# Notebook: a nanobody against a spider DUF19 domain-containing protein

A lysine stands out in the middle of this site. It sits on a helix of the target with a methionine right beside it and a leucine a few residues earlier, so a binder has to satisfy a positive charge and a greasy surface at once. The target is a DUF19 domain-containing protein from the spider Araneus ventricosus, and the sequence used may be only one domain of it. The binder is a nanobody, a single antibody domain that reaches its target mainly through three loops, CDR1, CDR2 and CDR3.

Nothing here comes from the bench: the structures are computed, and each effect is called from how a structure prediction model scores the interface.

Target sequence: MVVIYGFSMDPESLNIYYDCYNFGNCVSDGQSHQKLQHCISNVTAQDLEEAYQYVNGGFFKYKSSDEVDAVKEYCSYKGQQKRDAFDETLNGVLSYKMKVCASSQEQDQCTRFKKALNCFFPILEEFHEQGKC

Starting nanobody sequence: QVQLQESGGGLVQAGGSLRLSCAASGTTFNLIVSGWYRQAPGKEREFVATIRYKGGANYADSVKGRFTISRDNAKNTVYLQMNSLKPEDTAVYYCAVIPSEDLLQEYWGQGTQVTVSS

Predicted starting complex, target first:
């Protein structure tokens, strides 16, 4: 695959992911929310717990004990606190994926997380194209 | 393709300092996440520090307060200043980046050895 490289993701593109994540997980209670939840079915409960602990261990410290309550906690945030939580959590999830994909013993986790993220981000882009966020 | 060139590793005594550099080439696009990871023999690769293109940095608890990540966007270069080094910091340090065009595509450097003697 030919990859176009550089610092091309401008702050506006990250704003799209932020706004549409908030729409799908904090505002929508219908089909849009269900689409995102279906993407999460690509990973196991253990995968989610490990990723959550990884994020808490160096990226963003949620008070919640698991990822389900952490989403509720995240959705209660406002303003810059919410934006910081989004940015740091995204970095943590991507860092976790990089870690498992570099490990010969975690290739199943790598595959499952890639499937989940490859399901998840295009749906956020779809929400934006539809004007929902 | 993104190519990463790491430098600055070496042998240093405990309490000393090293500065790692990672220069990215082969690209005209921003790297939304740039970071350092390390792997000691027989252990899993672990996160050390990341820095966003616009935004703050994140650090593993084990290095917080001793290590500082920074970037020079004009040179497409990421730095890791490592102070107050401990034998536990001995590892191969890897630079890694994620380009904005594909958040699922990551690139890694070859690694640079850091050895901290007591």
């Amino acid at each position: 695959m030919v990859v176009i490289y550089g610092f091309s993701m401008d702050p506006e593109s990250l704003n799209i992911y932020y706004d549409c994540y908030n729409f799908g997980n904090c505002v929508s209670d219908g089909q849009s929310h269900q689409k995102l939840q279906h993407c999460i079915s690509n990973v196991t409960a253990q995968d989610l717990e490990e990723a959550y602990q990884y994020v808490n261990g160096g990226f963003f410290k949620y008070k919640s004990s698991d990822e389900v309550d952490a989403v509720k906690e995240y959705c209660s945030y406002k303003g810059q606190q919410k934006r910081d939580a989004f940015d740091e959590t995204l970095n943590g999830v991507l860092s976790y994926k990089m870690k498992v994909c570099a490990s010969s013993q975690e290739q199943d986790q790598c595959t499952r997380f890639k499937k989940a993220l490859n399901c998840f981000f295009p749906i956020l882009e779809e929400f934006h194209e539809q004007g929902k966020c | 393709q993104v190519q990463l060139q790491e430098s600055g590793g070496g042998l240093v005594q405990a309490g000393g300092s090293l500065r790692l550099s990672c220069a990215a080439s082969g690209t005209t696009f921003n790297l939304i996440v740039s970071g350092w990871y390390r792997q000691a023999p027989g252990k899993e690769r672990e996160f050390v520090a990341t820095i966003r293109y616009k935004g703050g940095a994140n650090y593993a608890d084990s290095v917080k307060g001793r290590f500082t990540i920074s970037r020079d966007n004009a040179k497409n270069t990421v730095y890791l200043q490592m102070n107050s080094l401990k034998p536990e910091d001995t590892a191969v340090y890897y630079c890694a980046v994620i380009p904005s065009e594909d958040l699922l595509q990551e690139y890694w450097g070859q690694g640079t050895q850091v050895t901290v003697s007591s």

Residues are numbered sequentially along each chain, not by an antibody scheme. The lysine is target Lys97, its neighbour is Met98, and the leucine is Leu94. In the starting model, binder Glu106 forms a salt bridge with Lys97, while binder Ile98 packs against Leu94 and Met98. Each variant below is compared with the parent sequence, meaning the best design at that point.

## p.Phe29Asn and p.Tyr53His

Both changes swap an aromatic side chain for a more polar one, Phe29 in CDR1 and Tyr53 in CDR2. The modelled interaction gets weaker, and the parent sequence stays as it is. Neither original residue has a steady contact with the target, and the variant's placement is too uncertain to read new ones. The contacts therefore don't explain the loss, and the two changes can't be separated.

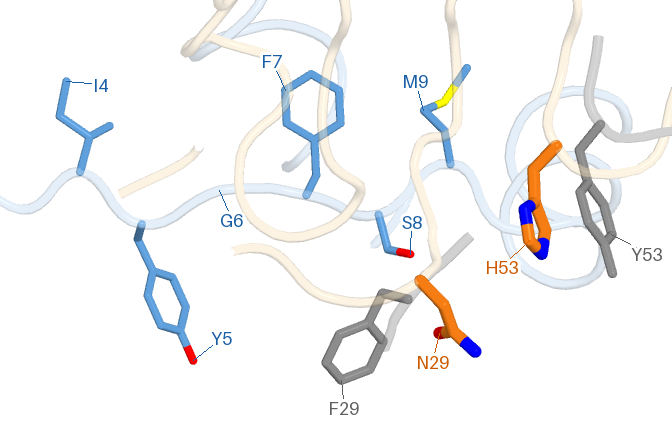
Binder changes p.Phe29Asn and p.Tyr53His near target residues Tyr5, Phe7 and Met9, with the old side chains gray, the new ones orange and the target's residues blue. Here and below, any dashes link polar atoms that lie close in one sampled model; the text goes by what most predictions agree on, which may be fewer bonds.

## p.Thr28Val

This CDR1 change replaces a hydroxyl with a methyl group at nearly constant size. The modelled interaction is essentially unchanged, so the change is not carried forward. Thr28 has no steady contact with the target, and neither does Val28. With nothing touching the target in either form, a neutral result is unsurprising.

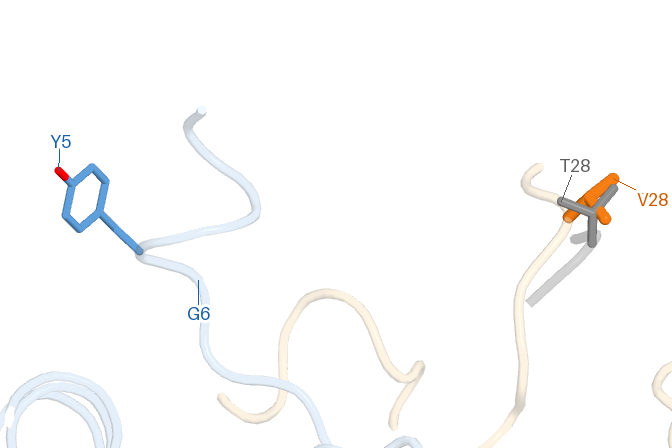
Binder change p.Thr28Val near target residues Tyr5 and Gly6.

## p.Leu104Ala

Here a CDR3 leucine is cut back to a small alanine. The modelled interaction gets stronger, and Ala104 joins the parent sequence. Leu104 packs against target Asn118, a polar partner for a greasy side chain. In its place, the backbone of Ala104 hydrogen-bonds to Lys97. Elsewhere, binder Asn30 gains a hydrogen bond to the backbone of Ser8, Arg52 a salt bridge with Asp87, and Tyr53 packing on Pro11, while Leu103 loses Met9. Perhaps the smaller side chain lets the loop settle closer to the helix.

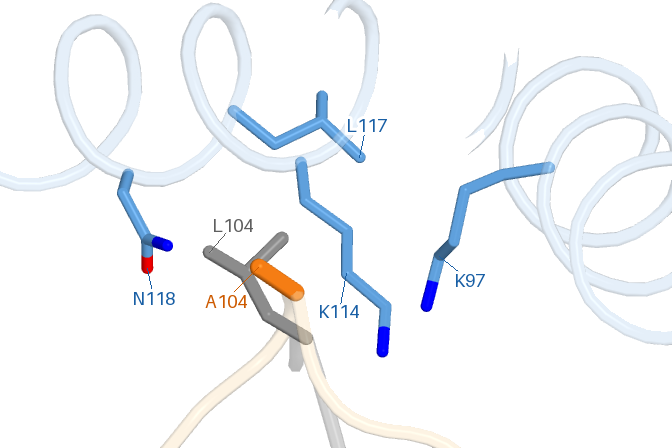
Binder change p.Leu104Ala beside target residues Lys97, Lys114, Leu117 and Asn118.

## p.Thr28Leu, p.Lys54Gln and p.Glu106Tyr

Three loops change together: CDR1 gains a greasy residue, CDR2 loses a positive charge, and CDR3 trades a negative charge for an aromatic ring. The modelled interaction gets much weaker, and all three changes are dropped. In the parent, Glu106 pairs with Lys97 and packs on Met98 and Cys101, Lys54 packs on Pro11, and Thr28 touches nothing steadily. The variant has no reliable placement. Losing the negative charge opposite Lys97 is a plausible cause, since tyrosine can't replace it, but the trial doesn't isolate that change.

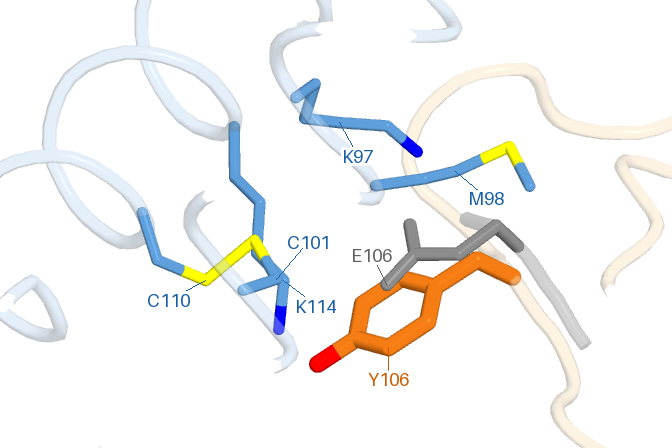
Binder change p.Glu106Tyr beside target residues Lys97, Met98, Cys101 and Lys114.

## p.Ile32Phe and p.Val33Leu

Two neighbouring CDR1 residues both become larger while staying greasy. The modelled interaction gets much stronger, and both changes are carried forward. Ile32 packs only on Leu14, whereas Phe32 covers Met9, Leu90 and Leu94. Val33 packs on Leu94, and Leu33 on Met98. Binder Glu44 also gains a salt bridge with Lys99, and the Gln105 backbone a hydrogen bond to Lys97. The price is the Asn30 hydrogen bond and the Tyr53 packing on Pro11. Larger greasy side chains probably fill this greasy patch better, though the credit can't be divided between them.

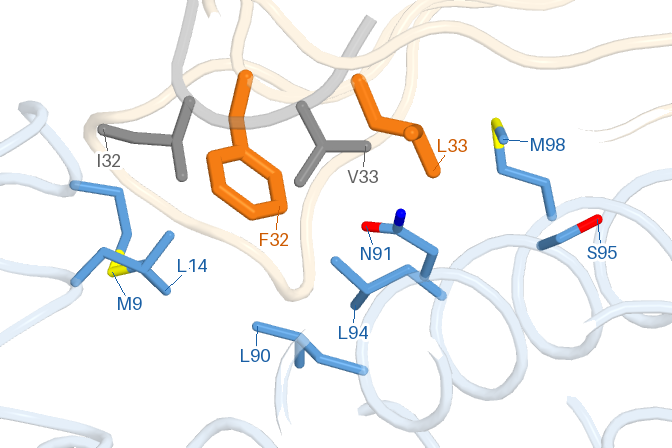
Binder changes p.Ile32Phe and p.Val33Leu against target residues Met9, Leu14, Leu90, Leu94 and Met98.

## p.Ser100Ile, p.Leu103Phe and p.Glu106Trp

All three changes fall in CDR3, and each brings in a greasy or aromatic side chain. The modelled interaction gets much weaker, so the parent sequence is kept. There, Ser100 packs on Met9, and Leu103 packs on Met9, Leu94 and Phe121 while its backbone hydrogen-bonds to Lys97. Glu106 forms salt bridges with both Lys97 and Lys114. The variant's pose can't be trusted, so its contacts say little. Tryptophan leaves the two lysines without their negative partner, which may matter, but any of the three changes could contribute.

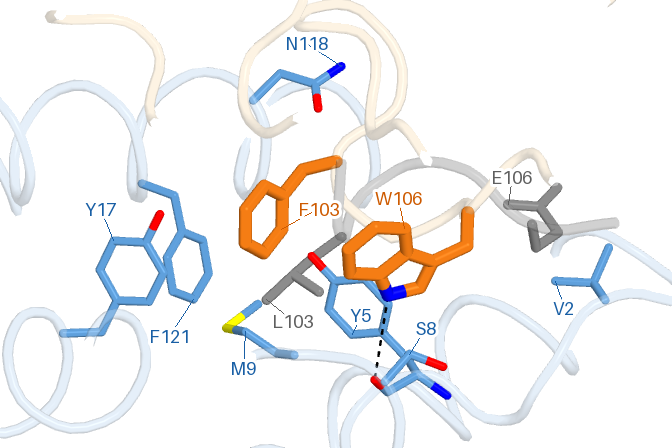
Binder changes p.Leu103Phe and p.Glu106Trp near target residues Met9, Tyr17, Asn118 and Phe121.

## p.Phe32Met and p.Gln105Tyr

In CDR1 a ring gives way to a flexible methionine, and in CDR3 a glutamine becomes a bulky tyrosine. This makes the modelled interaction much weaker, and neither change is kept. Phe32 packs on Met9, Leu90 and Leu94, while Met32 reaches only Met9 and Leu14. Residue 105 keeps its backbone hydrogen bond to Lys97. The whole pose shifts, with Arg52 gaining a salt bridge to Glu88 and Glu44 losing the one to Lys99. Reduced cover over Leu90 and Leu94 fits the result, but the tyrosine may share the blame.

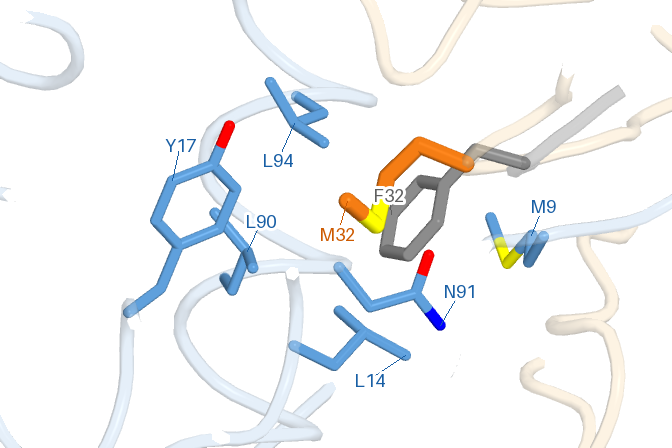
Binder change p.Phe32Met against target residues Met9, Leu14, Leu90 and Leu94.

## p.Tyr53Leu and p.Ser100Leu

A CDR2 tyrosine and a CDR3 serine both become leucine. The modelled interaction gets stronger, and the pair enters the parent sequence. Leu53 merely grazes Leu14, where Tyr53 had no steady contact. Ser100 packs on Met9, and Leu100 adds Leu14 to that. The pose also moves: Phe32 trades Met9 for Asn91, Leu33 gains Ser95, and Tyr37 swaps its hydrogen bonds to Ser95 for packing on Ala102. The added greasy contact at position 100 is a likely contributor, though the two leucines are not tested apart.

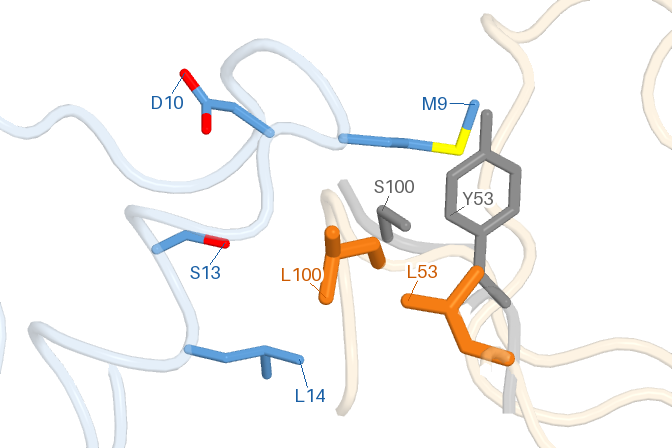
Binder changes p.Ser100Leu and p.Tyr53Leu near target residues Met9, Asp10, Ser13 and Leu14.

## p.Thr28Met and p.Ala104Tyr

Both side chains grow, Thr28 in CDR1 modestly and Ala104 in CDR3 by a whole aromatic ring. The result is a much weaker modelled interaction, and the parent sequence stands. Met28 brushes Gly6 and Phe7. Tyr104 keeps what Ala104 has, a backbone hydrogen bond to Lys97 and packing on Leu117 and Asn118. Yet the pose shifts, and Glu106 loses its packing on Cys101. These contacts explain little of so large a drop; the bulk of the tyrosine may push the loop out of place.

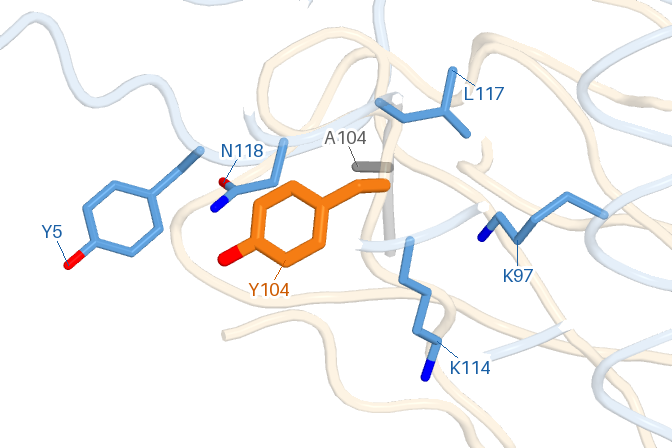
Binder change p.Ala104Tyr beside target residues Lys97, Lys114, Leu117 and Asn118.

## p.Ile98Thr

This single CDR3 change keeps a branched side chain but makes it smaller and more polar. The modelled interaction gets much weaker, and Ile98 is retained. The isoleucine packs firmly on Leu94 and Met98, whereas the threonine only skims them and Lys97. Nearby, Leu33 loses Ser95 and Met98 and picks up Asn91, and Phe32 loses Asn91. Tyr37 gains a hydrogen bond to Ser95 and Arg45 packs on Ala102, but neither offsets the loss. A polar hydroxyl is probably a poor match for this greasy spot.

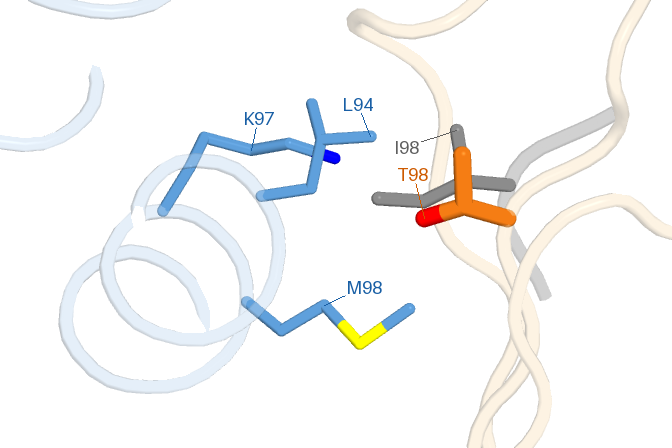
Binder change p.Ile98Thr against target residues Leu94, Lys97 and Met98.

## p.Leu103Tyr

A CDR3 leucine becomes a larger aromatic residue with a hydroxyl. On its own, this change makes the modelled interaction much weaker, and it goes no further. Leu103 packs among Tyr17, Leu94 and Phe121, and its backbone hydrogen-bonds to Lys97. With tyrosine there, the model can't settle on a dependable arrangement. The likely reason is size, polarity or both in a space that leucine fills well.

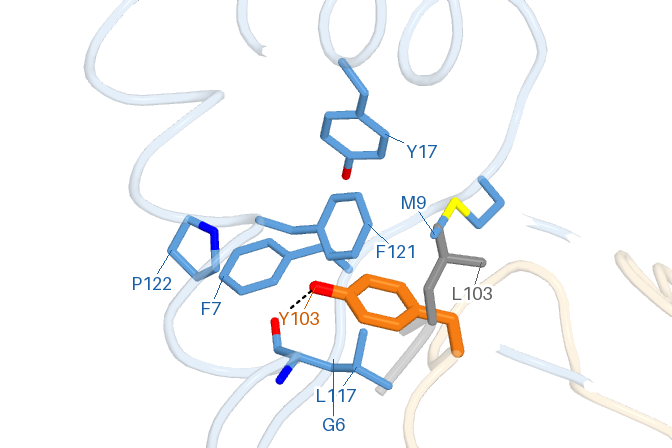
Binder change p.Leu103Tyr near target residues Met9, Tyr17, Leu117 and Phe121.

## p.Thr28Val, p.Ile98Thr and p.Pro99Leu

One CDR1 change joins two adjacent CDR3 changes, the second of which replaces a rigid proline. The modelled interaction gets much weaker, and the parent sequence is unchanged. Positions 28 and 99 have no steady contact before or after. Thr98 holds Met98 but gives up Leu94. Phe32 loses Asn91, Tyr37 loses Ala102 and Ala104 loses Asn118, against gains at Tyr37, Arg45 and Phe47. Since p.Ile98Thr alone causes a large drop, it can account for this one, though p.Pro99Leu might add to it.

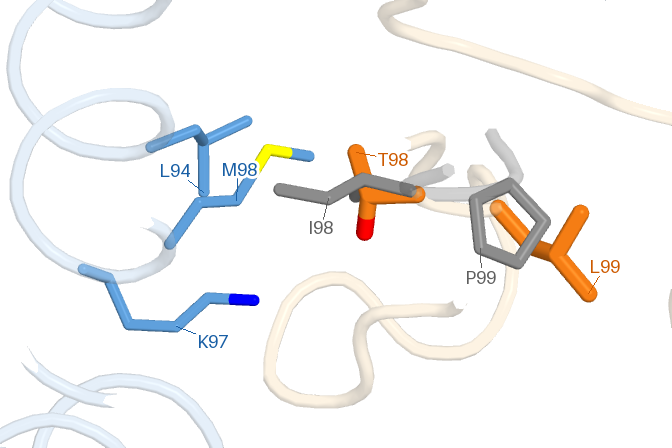
Binder changes p.Ile98Thr and p.Pro99Leu near target residues Leu94, Lys97 and Met98.

## p.Phe32Leu, p.Glu101Tyr and p.Ala104Thr

CDR1 loses a ring, while CDR3 gains one at position 101 and a small polar branch at 104. The modelled interaction gets much weaker, and none of the three is adopted. Phe32 packs on Leu14, Leu90, Asn91 and Leu94, but Leu32 only skims Leu14 and Leu94. Thr104 still packs on Leu117 and Asn118 but loses the backbone hydrogen bond to Lys97. Position 101 touches nothing steadily in either form. The thinner cover from Leu32 and the lost hydrogen bond both fit the drop, and the trial can't rank them.

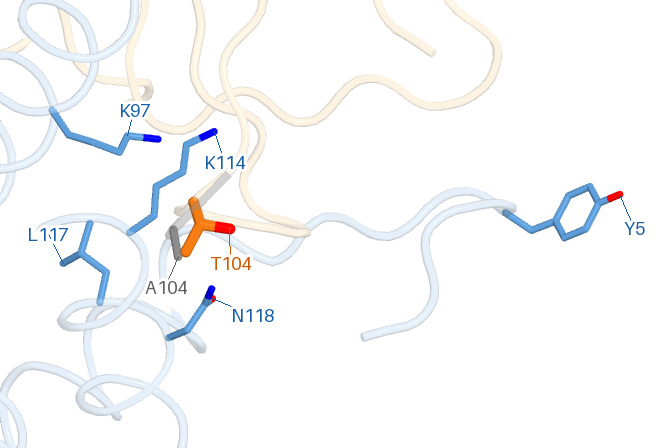
Binder change p.Ala104Thr beside target residues Lys97, Lys114, Leu117 and Asn118.

## p.Phe29Gly, p.Asn30Ile and p.Lys54Ser

In CDR1 an aromatic residue shrinks to glycine and its polar neighbour becomes greasy; in CDR2 a lysine becomes a small neutral serine. The modelled interaction gets stronger, and all three changes are carried forward. Phe29 only grazes Met9, and Gly29 touches nothing steadily. Asn30 brushes Asp10, while Ile30 packs on Pro11. Lys54 lies near Arg83, a like charge that serine removes. Tyr37 also gains packing on Lys99 and a hydrogen bond to its backbone. Greasy contact with Pro11 and relief of repulsion are both reasonable explanations, not separated here.

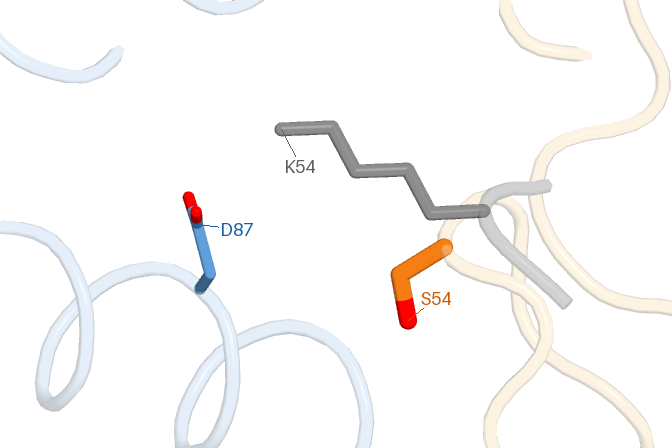
Binder change p.Lys54Ser near target residue Asp87.

## p.Gly29Ala, p.Leu100Asn and p.Glu101Gln

The CDR1 change adds a single methyl group, while in CDR3 a greasy residue turns polar and a negative charge is neutralized. The modelled interaction gets much weaker, so the parent sequence holds. Leu100 packs on Pro11 and Leu14; Asn100 instead hydrogen-bonds to Asp10. Positions 29 and 101 have no steady contact in either form. As the pose shifts, Ile30 loses Pro11 and Tyr37 loses Lys99. One new hydrogen bond probably doesn't repay the lost greasy packing, although the other two changes can't be ruled out.

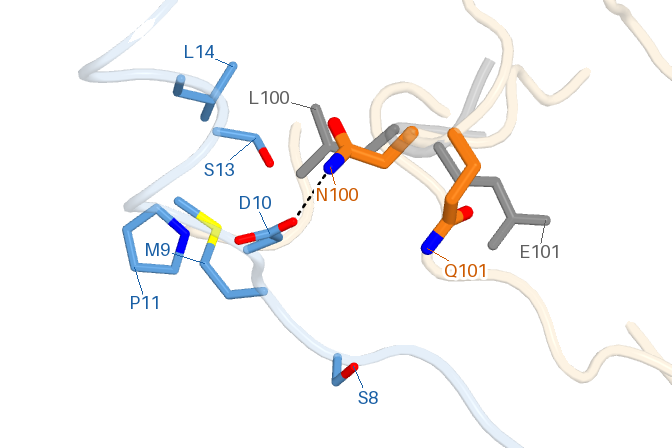
Binder changes p.Leu100Asn and p.Glu101Gln near target residues Met9, Asp10, Pro11 and Leu14.

## p.Leu33Phe and p.Arg52Asp

A CDR1 leucine becomes a bulkier ring, and a CDR2 arginine is reversed in charge. The modelled interaction gets much weaker, and both original residues remain. Leu33 packs on Leu94, Ser95 and Met98, and Phe33 loses Leu94. Arg52 packs on Phe59, Glu88 and Asn91 and forms a salt bridge with Glu88, whereas Asp52 keeps only Asn91, now with a hydrogen bond. Ile30 and Tyr37 lose contacts too. An aspartate near Glu88 places like charges together, a likely part of the problem, but the phenylalanine may contribute.

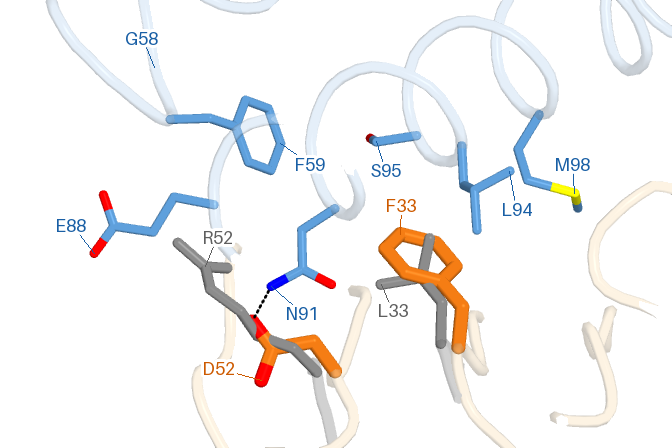
Binder changes p.Leu33Phe and p.Arg52Asp near target residues Phe59, Glu88, Asn91, Leu94 and Met98.

## p.Gln105Glu

This CDR3 change adds a negative charge near two target lysines at almost no change in size. The modelled interaction stays about the same, so Gln105 remains. The glutamine only brushes Lys97 and Lys114. The glutamate looks much busier, with a salt bridge to Lys114, a hydrogen bond to Asn118 and a backbone hydrogen bond to Lys97. One possible reason for the lack of benefit is that Glu106 already pairs with both lysines.

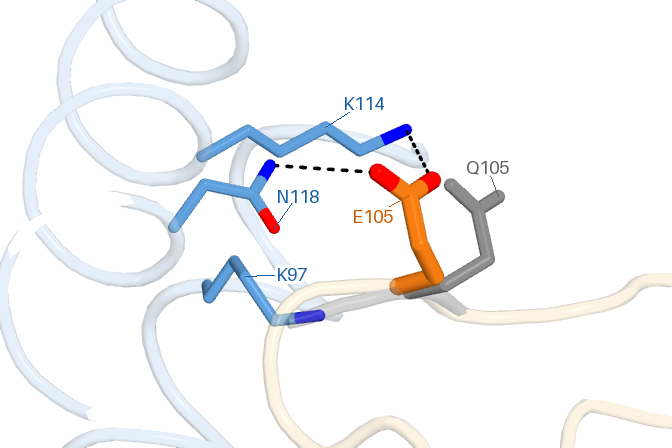
Binder change p.Gln105Glu beside target residues Lys97, Lys114 and Asn118.

## p.Leu33Thr

A single CDR1 change makes a greasy side chain smaller and more polar. The modelled interaction gets much weaker, and Leu33 stays. The leucine packs on Leu94, Ser95 and Met98, while the threonine just grazes Asn91 and Met98. Glu106 gains packing on Met98, which doesn't compensate. Lost greasy cover is the simplest explanation.

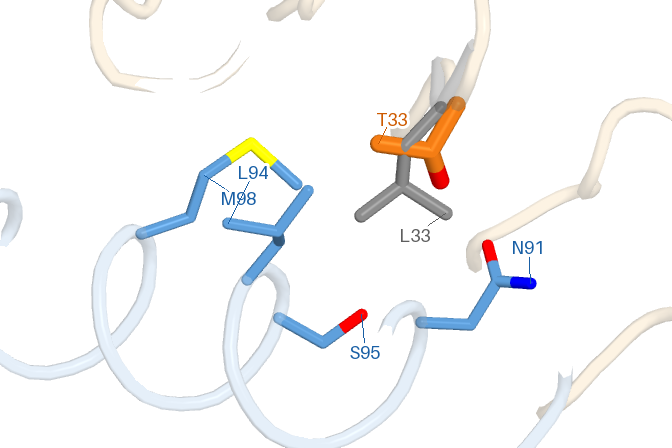
Binder change p.Leu33Thr against target residues Asn91, Leu94, Ser95 and Met98.

## The final design

The best design overall is the variant that added Gly29, Ile30 and Ser54. It also carries Phe32, Leu33, Leu53, Leu100 and Ala104, and its modelled interaction is much stronger than that of the starting nanobody.

Final nanobody sequence: QVQLQESGGGLVQAGGSLRLSCAASGTTGILFLSGWYRQAPGKEREFVATIRLSGGANYADSVKGRFTISRDNAKNTVYLQMNSLKPEDTAVYYCAVIPLEDLAQEYWGQGTQVTVSS

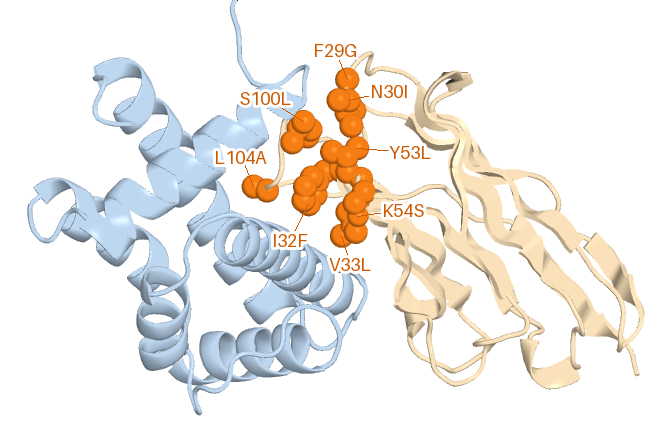
The whole final complex, with the target pale blue, the binder pale orange and the side chains that differ from the start shown as orange spheres.

## What this target wants from a binder

The predictions favor a greasy core facing Leu94 and Met98. Leu33 and Ile98 carry much of it, and threonine at either position is costly on its own. Leu103 belongs to the same core: tyrosine alone is costly there, and phenylalanine also fails, though alongside other changes. Position 32 appears to want the broad ring of phenylalanine, since methionine and leucine both come with large losses, again in company.

At the edge near Pro11 and Leu14, greasy side chains at positions 30 and 100 look favorable. The evidence comes only from combined changes, and isoleucine at 100 sits in a failed trio, so leucine is the safer choice.

Charge matters around this core. Glu106 faces Lys97 and Lys114, and both variants that remove its negative charge fare far worse, though never by that change alone. Arg52 suits Glu88, and a negative residue there is best avoided. Position 104 favors a small alanine that leaves the backbone free to meet Lys97; leucine is predicted to be weaker, and tyrosine and threonine appear only in losing combinations.

Some positions offer little to gain. Valine at 28 and glutamate at 105 change almost nothing, and the glutamate shows that extra contacts in a model need not mean a stronger predicted interaction.